The target is an ImmA/IrrE family metallo-endopeptidase from Corynebacterium.

Target sequence: MGITVEDDYHGHLHPGDLGGYIHHNRLILLDPTLGAVNRRCTLAHELAHAIRGDIPSGNPHFDARAERAADQIAAELLISPTEYAAAETIYGPHTGAIARELGVTTHLLTVWRELFERARA

Starting minibinder: MSRLEEYRKKLFDAYDNNDIEGFRKAFKELLSLYDDPDVDPDEVMDILMDVIYDVVKNPPKFVSEEDLEKFNEIRRERRRR

Predicted starting complex, target first:
């Protein structure tokens, strides 16, 4: 695969972006100021783009689907259904407490919940 | 065997044995080594990409039917409270 990961010391990311994947270069860029949890989740998200071979299309509907797909892959890689269930038993359905216990962002936990709420149906 | 080679073996063994929880634990630990100043981050990424490439080819392995049953069982019990 040959993927390289670099911190974005040169400001190639747009303001507010935590990371990016540049398929042409096989390059993942990360915001160098990320804390450990954000870094973990962002890296998993950009790895998902790399696996999918995502290139920005310029079409907001296709790009939004690609972002959602990358979030779903990252959530499945990082969040265990068993560990989630144990954390929910302890903390109740409190998103922040569960996300902190699992070492992920509340955003990815929400994505994960939506995936497995559908699986219940 | 080097520290990173131990992770490579652990990840592929967990994947081959359908040990999804062991896989996730090892994956998260290896991902955290990206921040370790004594570890070559390019080598970490090579291992991660090799493992994930196999996973993408067989995508259902991250969530087993047994894991979903455990999750739903615990959530039903909590909702009764």
């Amino acid at each position: 695969m040959g993927i390289t990961v670099e911190d974005d010391y040169h400001g190639h990311l747009h303001p507010g972006d935590l990371g990016g994947y540049i398929h042409h270069n096989r390059l993942i860029l990360l915001d160098p100021t990320l804390g450990a949890v954000n870094r973990r989740c962002t890296l998993a998200h950009e790895l998902a783009h790399a696996i999918r071979g995502d290139i920005p299309s310029g079409n907001p509907h296709f790009d939004a689907r690609a972002e959602r797909a990358a979030d779903q892959i990252a959530a499945e890689l990082l969040i265990s259904p068993t560990e989630y269930a144990a954390a929910e038993t302890i903390y109740g359905p409190h998103t922040g407490a569960i996300a902190r216990e699992l070492g992920v962002t509340t955003h990815l936990l929400t994505v994960w919940r939506e995936l497995f709420e559908r699986a219940r149906a | 065997m080097s520290r990173l080679e131990e992770y490579r073996k652990k990840l592929f063994d967990a994947y081959d044995n359908n040990d999804i929880e062991g896989f996730r634990k090892a994956f998260k630990e290896l991902l955290s080594l990206y921040d370790d100043p004594d570890v070559d981050p390019d080598e970490v990424m090579d291992i991660l990409m090799d493992v994930i490439y196999d996973v993408v080819k067989n995508p259902p392995k991250f969530v087993s039917e047994e894991d979903l049953e455990k999750f739903n069982e615990i959530r039903r019990e909590r909702r009764r409270r």

All the structures and binding outcomes here come from computation, and none has been measured.

What does L68M do to the starting design, our first template? Leu68, in the binder's fourth helix, has no known partners, because the model cannot place this design reliably on the target. The substitution is predicted to be tolerated. The placement stays uncertain with methionine, and the template keeps leucine.

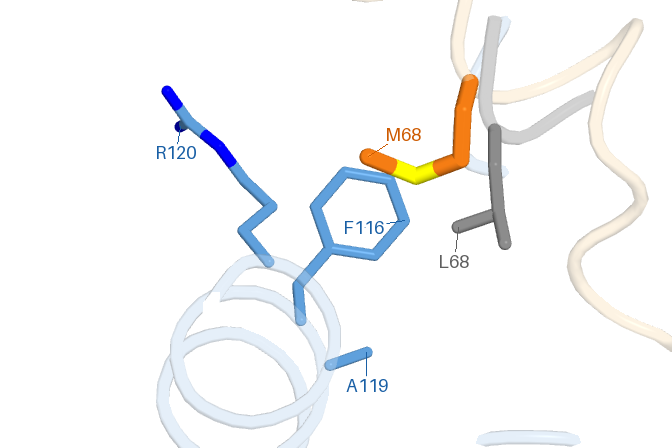
L68M near the target's Phe116, Ala119 and Arg120, with the old side chain gray, the new one orange and target residues blue. Dashes in these pictures mark polar contacts in a single prediction; the text counts only contacts that most of the models share.

How does F27Q fare? The binder's Phe27, in the second helix, also has no contacts we can trust. This mutant is predicted to diminish binding and is dropped. Losing a large hydrophobic side chain may be the cost, but neither version docks reliably enough to tell.

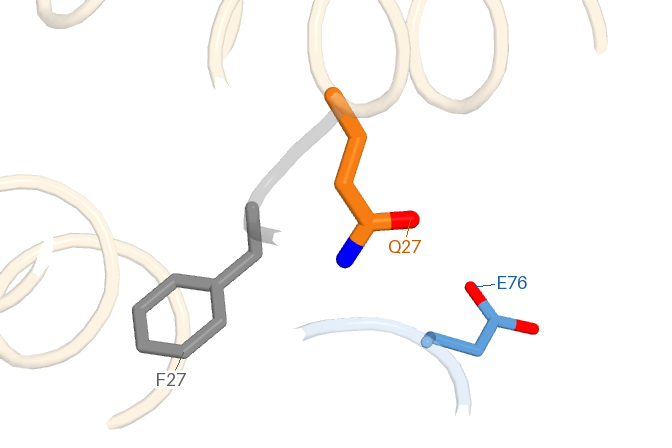
F27Q near the target's Glu76, with the old binder overlaid on the new pose.

What about D67S? The partners of Asp67, in the binder's fourth helix, are equally uncertain. Predicted binding is about unchanged. Removing the charge leaves the docking unresolved, and aspartate stays.

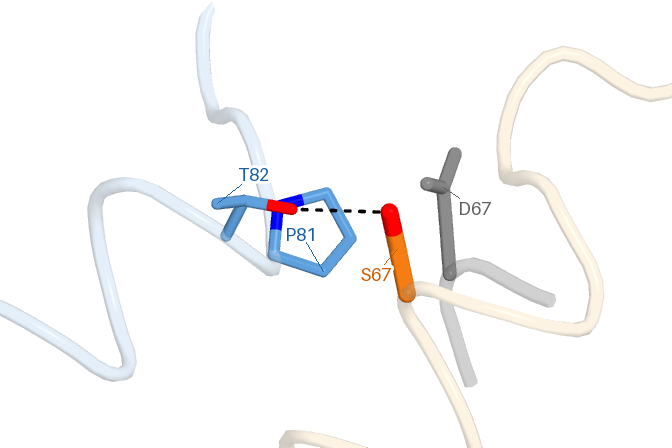
D67S beside the target's Pro81 and Thr82.

What happens with V63F? Val63 lies in the loop before the binder's fourth helix, with no dependable contacts. The substitution is predicted to boost binding greatly, and the mutant becomes the template. The binder now has a defined position, with Phe63 against the target's Pro81, Trp112, Leu115, Phe116 and Ala119. A larger hydrophobic side chain probably covers this nonpolar patch better than valine can.

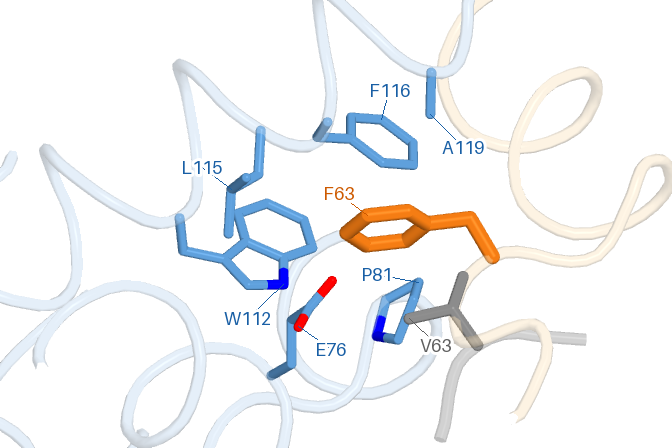
V63F among the target's Glu76, Pro81, Trp112, Leu115, Phe116 and Ala119.

Does K25R make a difference? Lys25, in the binder's second helix, makes no lasting contact with the target. The swap is predicted to be tolerated, and the template stands. Arginine keeps the charge and finds no partner either. Elsewhere, the binder's Leu48 meets the target's Leu47, without evident benefit.

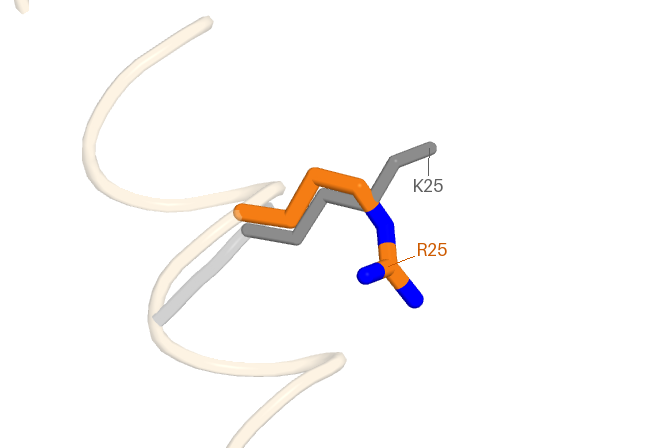
K25R, with no target residue near enough to draw.

What comes of pairing F62L with F63E? In the binder's loop, Phe62 rests against the target's Glu76, while Phe63 covers the patch around Trp112 and Phe116. The pair is predicted to be severely damaging and is discarded. The model can no longer settle on a placement. A carboxylate on a nonpolar patch is a plausible cause, since burying a charge is costly, but the smaller side chain at 62 may share the blame.

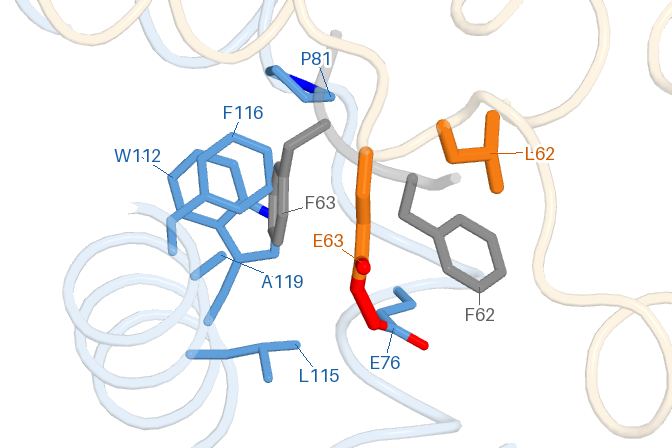
F62L and F63E with the target's Glu76, Pro81, Trp112, Leu115, Phe116 and Ala119.

How does the template respond to D67K? The binder's Asp67 now lies against the target's Pro81. This substitution is predicted to diminish binding sharply, so aspartate is retained. The docking becomes uncertain again. Lysine's length or opposite charge may disturb this end of the helix, though the contacts do not show how. Serine was tried here before the binder had a defined position, so it makes a weak comparison.

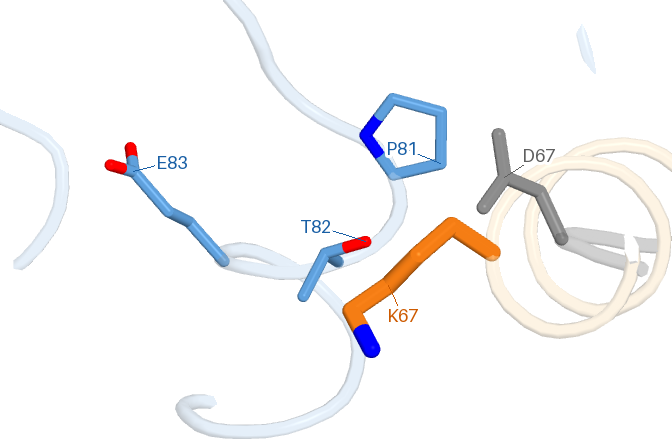
D67K near the target's Pro81, Thr82 and Glu83.

What do S32D and F63I do together? Ser32, in the binder's second helix, has no regular partner, while Phe63 touches the target's Pro81, Trp112, Leu115, Phe116 and Ala119. The combination is predicted to be advantageous, and both substitutions enter the template. Asp32 forms a salt bridge with the target's Arg40. Ile63 gives up Pro81 and Leu115 but keeps the rest of the patch. The new charge pair could explain the gain, as could the fit of isoleucine, since neither is tested alone.

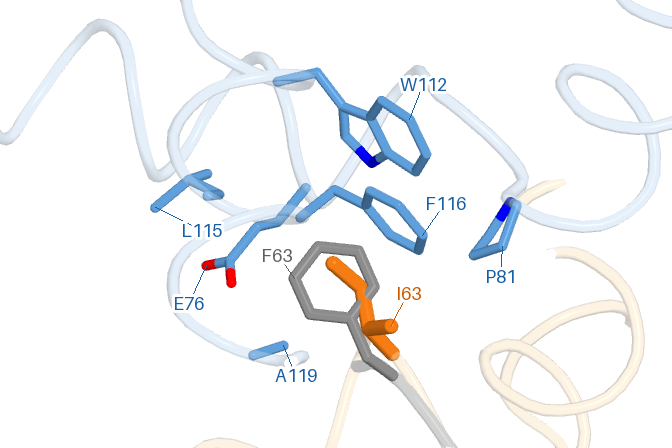
F63I among the target's Glu76, Pro81, Trp112, Leu115, Phe116 and Ala119.

Where does M45I lead? Met45, in the binder's third helix, touches the target's Ile3, Val5 and Leu47. The model predicts a boost in binding, and this mutant takes over as the template. Ile45 keeps those partners and adds Leu43. Its branched, less flexible side chain probably fits this aliphatic cluster more snugly.

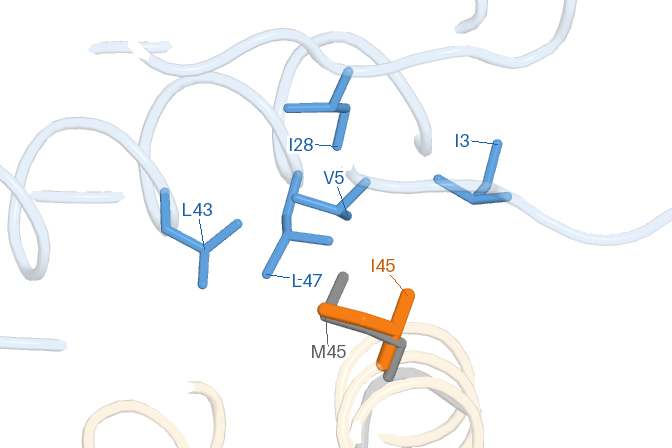
M45I with the target's Ile3, Val5, Ile28, Leu43 and Leu47.

What is the effect of E21L? Glu21, in the binder's second helix, hydrogen-bonds to the target's Ser80. The substitution is predicted to be highly damaging and is not kept. Leu21 lies against the target's Glu83 instead, and the interface shifts. The binder's Arg24 and Lys28 gain contacts, while its Ile45, Ile63 and Phe71 lose the target's Leu47, Trp112 and Glu88, respectively. A hydrophobic side chain may be ill suited to this polar spot.

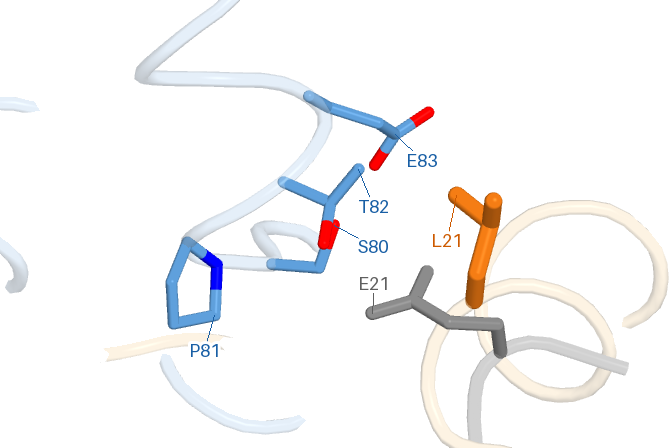
E21L beside the target's Ser80, Pro81, Thr82 and Glu83.

How does F62M play out? The ring of the binder's Phe62 leans on the target's Glu76. Methionine is predicted to diminish binding, so the template keeps phenylalanine. Met62 finds no consistent partner, and the binder's Ile63, Leu68 and Phe71 lose the target's Trp112, Arg120 and Glu88, respectively. The rigid ring may help hold the loop and the following helix in place.

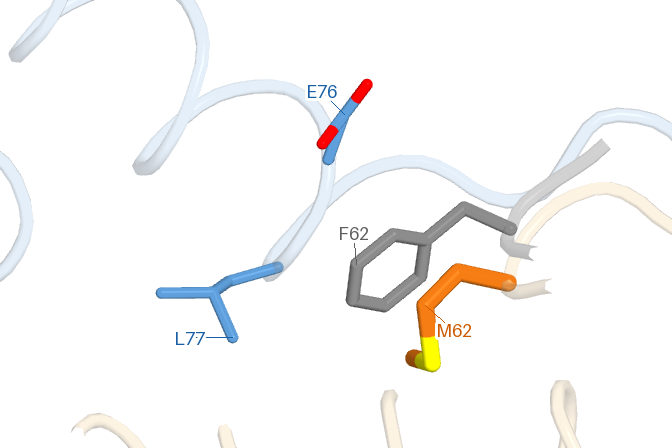
F62M near the target's Glu76 and Leu77.

What if R24H is combined with F71A? The binder's Arg24 hydrogen-bonds to the backbone of the target's Glu76 and Ile79 and touches Leu77, Ile79 and Ser80. Phe71, in the binder's fourth helix, meets the target's Tyr84, Ala85, Glu88 and Phe116. This mutant is predicted to be damaging, and neither substitution is kept. His24 preserves arginine's contacts and adds Leu78, whereas Ala71 only grazes Pro81 and Ala85. The binder's Glu21, Ile45 and Ile63 each lose a partner, while its Lys28 and Leu31 gain some. This mutant alone cannot show which substitution is responsible.

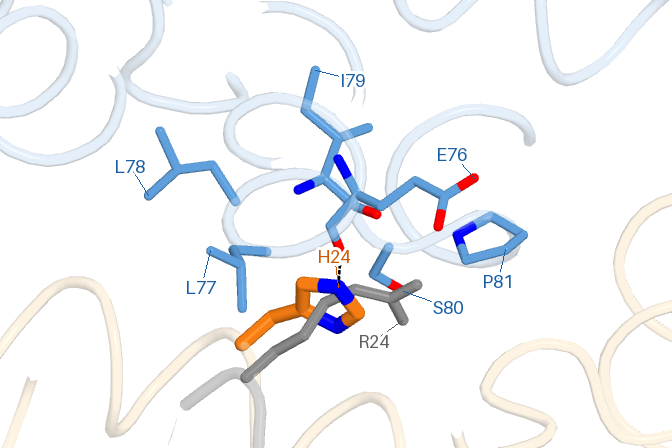
R24H with the target's Glu76, Leu77, Leu78, Ile79, Ser80 and Pro81.

And K25R together with F62M? The binder's Lys25 has no stable partner, and its Phe62 touches the target's Glu76. The pair is predicted to diminish binding, leaving the template as it is. Arg25 remains unengaged, Met62 just brushes the target's Glu76 and Pro81, and the binder's Ile63 again loses Trp112. Given how each substitution behaves alone, F62M is the likely cause.

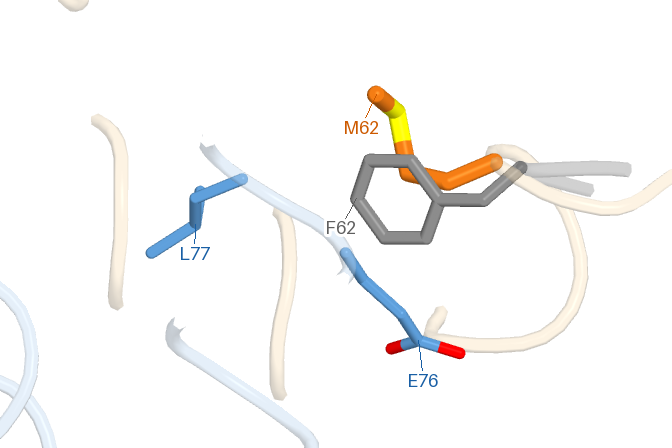
F62M, from the double mutant, near the target's Glu76 and Leu77.

What does F71A do by itself? The binder's Phe71 spans the target's Tyr84, Ala85, Glu88 and Phe116. Alanine is predicted to be tolerated, though it is not adopted. Ala71 retains only Phe116, and the binder's Arg75 loses its salt bridge to Glu88 and moves against the target's Arg120. The contacts do not explain why such losses cost so little. The result does suggest that the earlier double mutant suffers from R24H, alone or in combination with F71A.

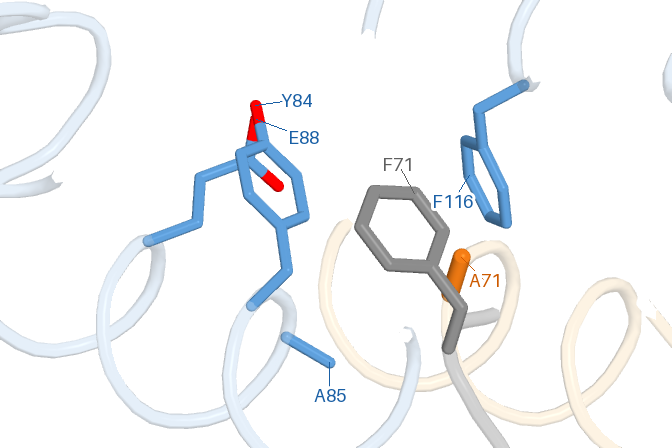
F71A with the target's Tyr84, Ala85, Glu88 and Phe116.

Does Y53A matter? Tyr53, in the binder's third helix, only skims the target's Ile51. The mutant is predicted to be neutral, and tyrosine stays. Ala53 makes the same faint contact, so the ring probably contributes little to the interface.

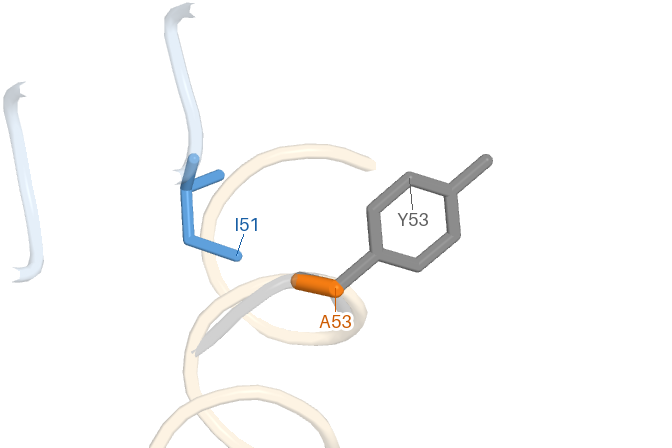
Y53A beside the target's Ile51.

What follows from E21K? The binder's Glu21 has its hydrogen bond to the target's Ser80. Reversing the charge is predicted to be tolerated, and the template is unchanged. Lys21 has no persistent partner, so the hydrogen bond seems dispensable. The trouble with E21L therefore more likely comes from leucine itself than from the loss of glutamate.

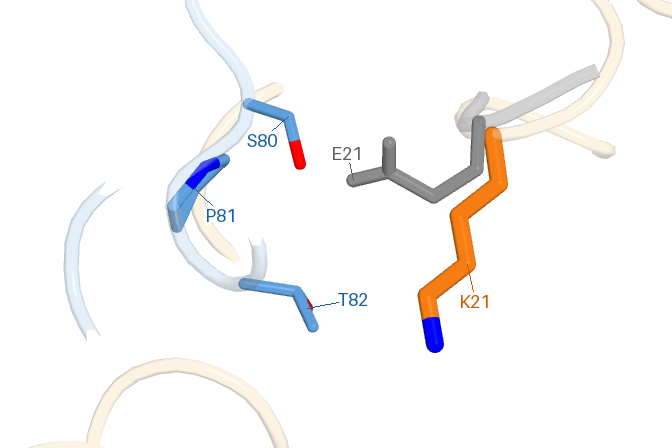
E21K near the target's Ser80, Pro81 and Thr82.

The best design carries S32D, M45I and V63I, the last reached by way of phenylalanine. It has a confidently modelled interface and is predicted to bind far better than the start.

Final sequence: MSRLEEYRKKLFDAYDNNDIEGFRKAFKELLDLYDDPDVDPDEVIDILMDVIYDVVKNPPKFISEEDLEKFNEIRRERRRR

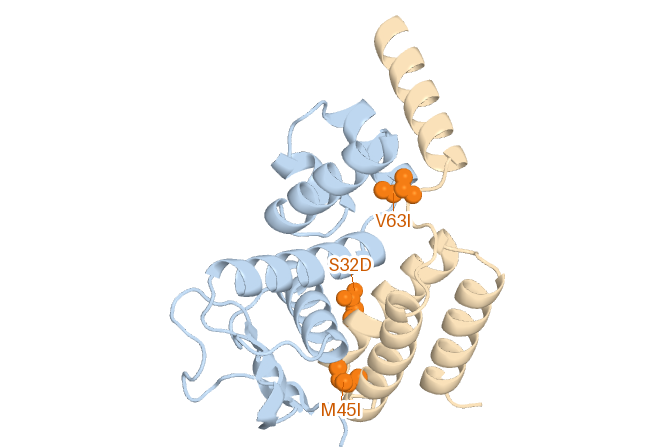
The final complex, with the target pale blue, the binder pale orange and the side chains that differ from the start as orange spheres.

The predictions favor a binder that covers this target's hydrophobic surfaces. Binder position 63 does best with a nonpolar side chain larger than valine, phenylalanine or isoleucine, facing the target's Trp112 and Phe116. Position 62 prefers phenylalanine to methionine, and position 45 prefers isoleucine against the target's Ile3, Val5, Leu43 and Leu47. Between these patches, the binder's Phe23, Phe27, Ile52 and Val55 gather around the target's Leu77, though of these only Phe27 is probed.

Polar contacts complete the modelled interface. The binder's Asp32 and Asp35 pair with the target's Arg40 and Arg39, its Lys28 pairs with Glu83, and its Arg24 reaches the backbone of Glu76 and Ile79. None is tested alone, but all seem worth preserving. Binder positions 25, 53 and 71 accept the single substitutions tried, and position 21 accepts either charge. The predictions argue against leucine at 21, glutamine at 27, lysine at 67, and glutamate at 63 combined with leucine at 62.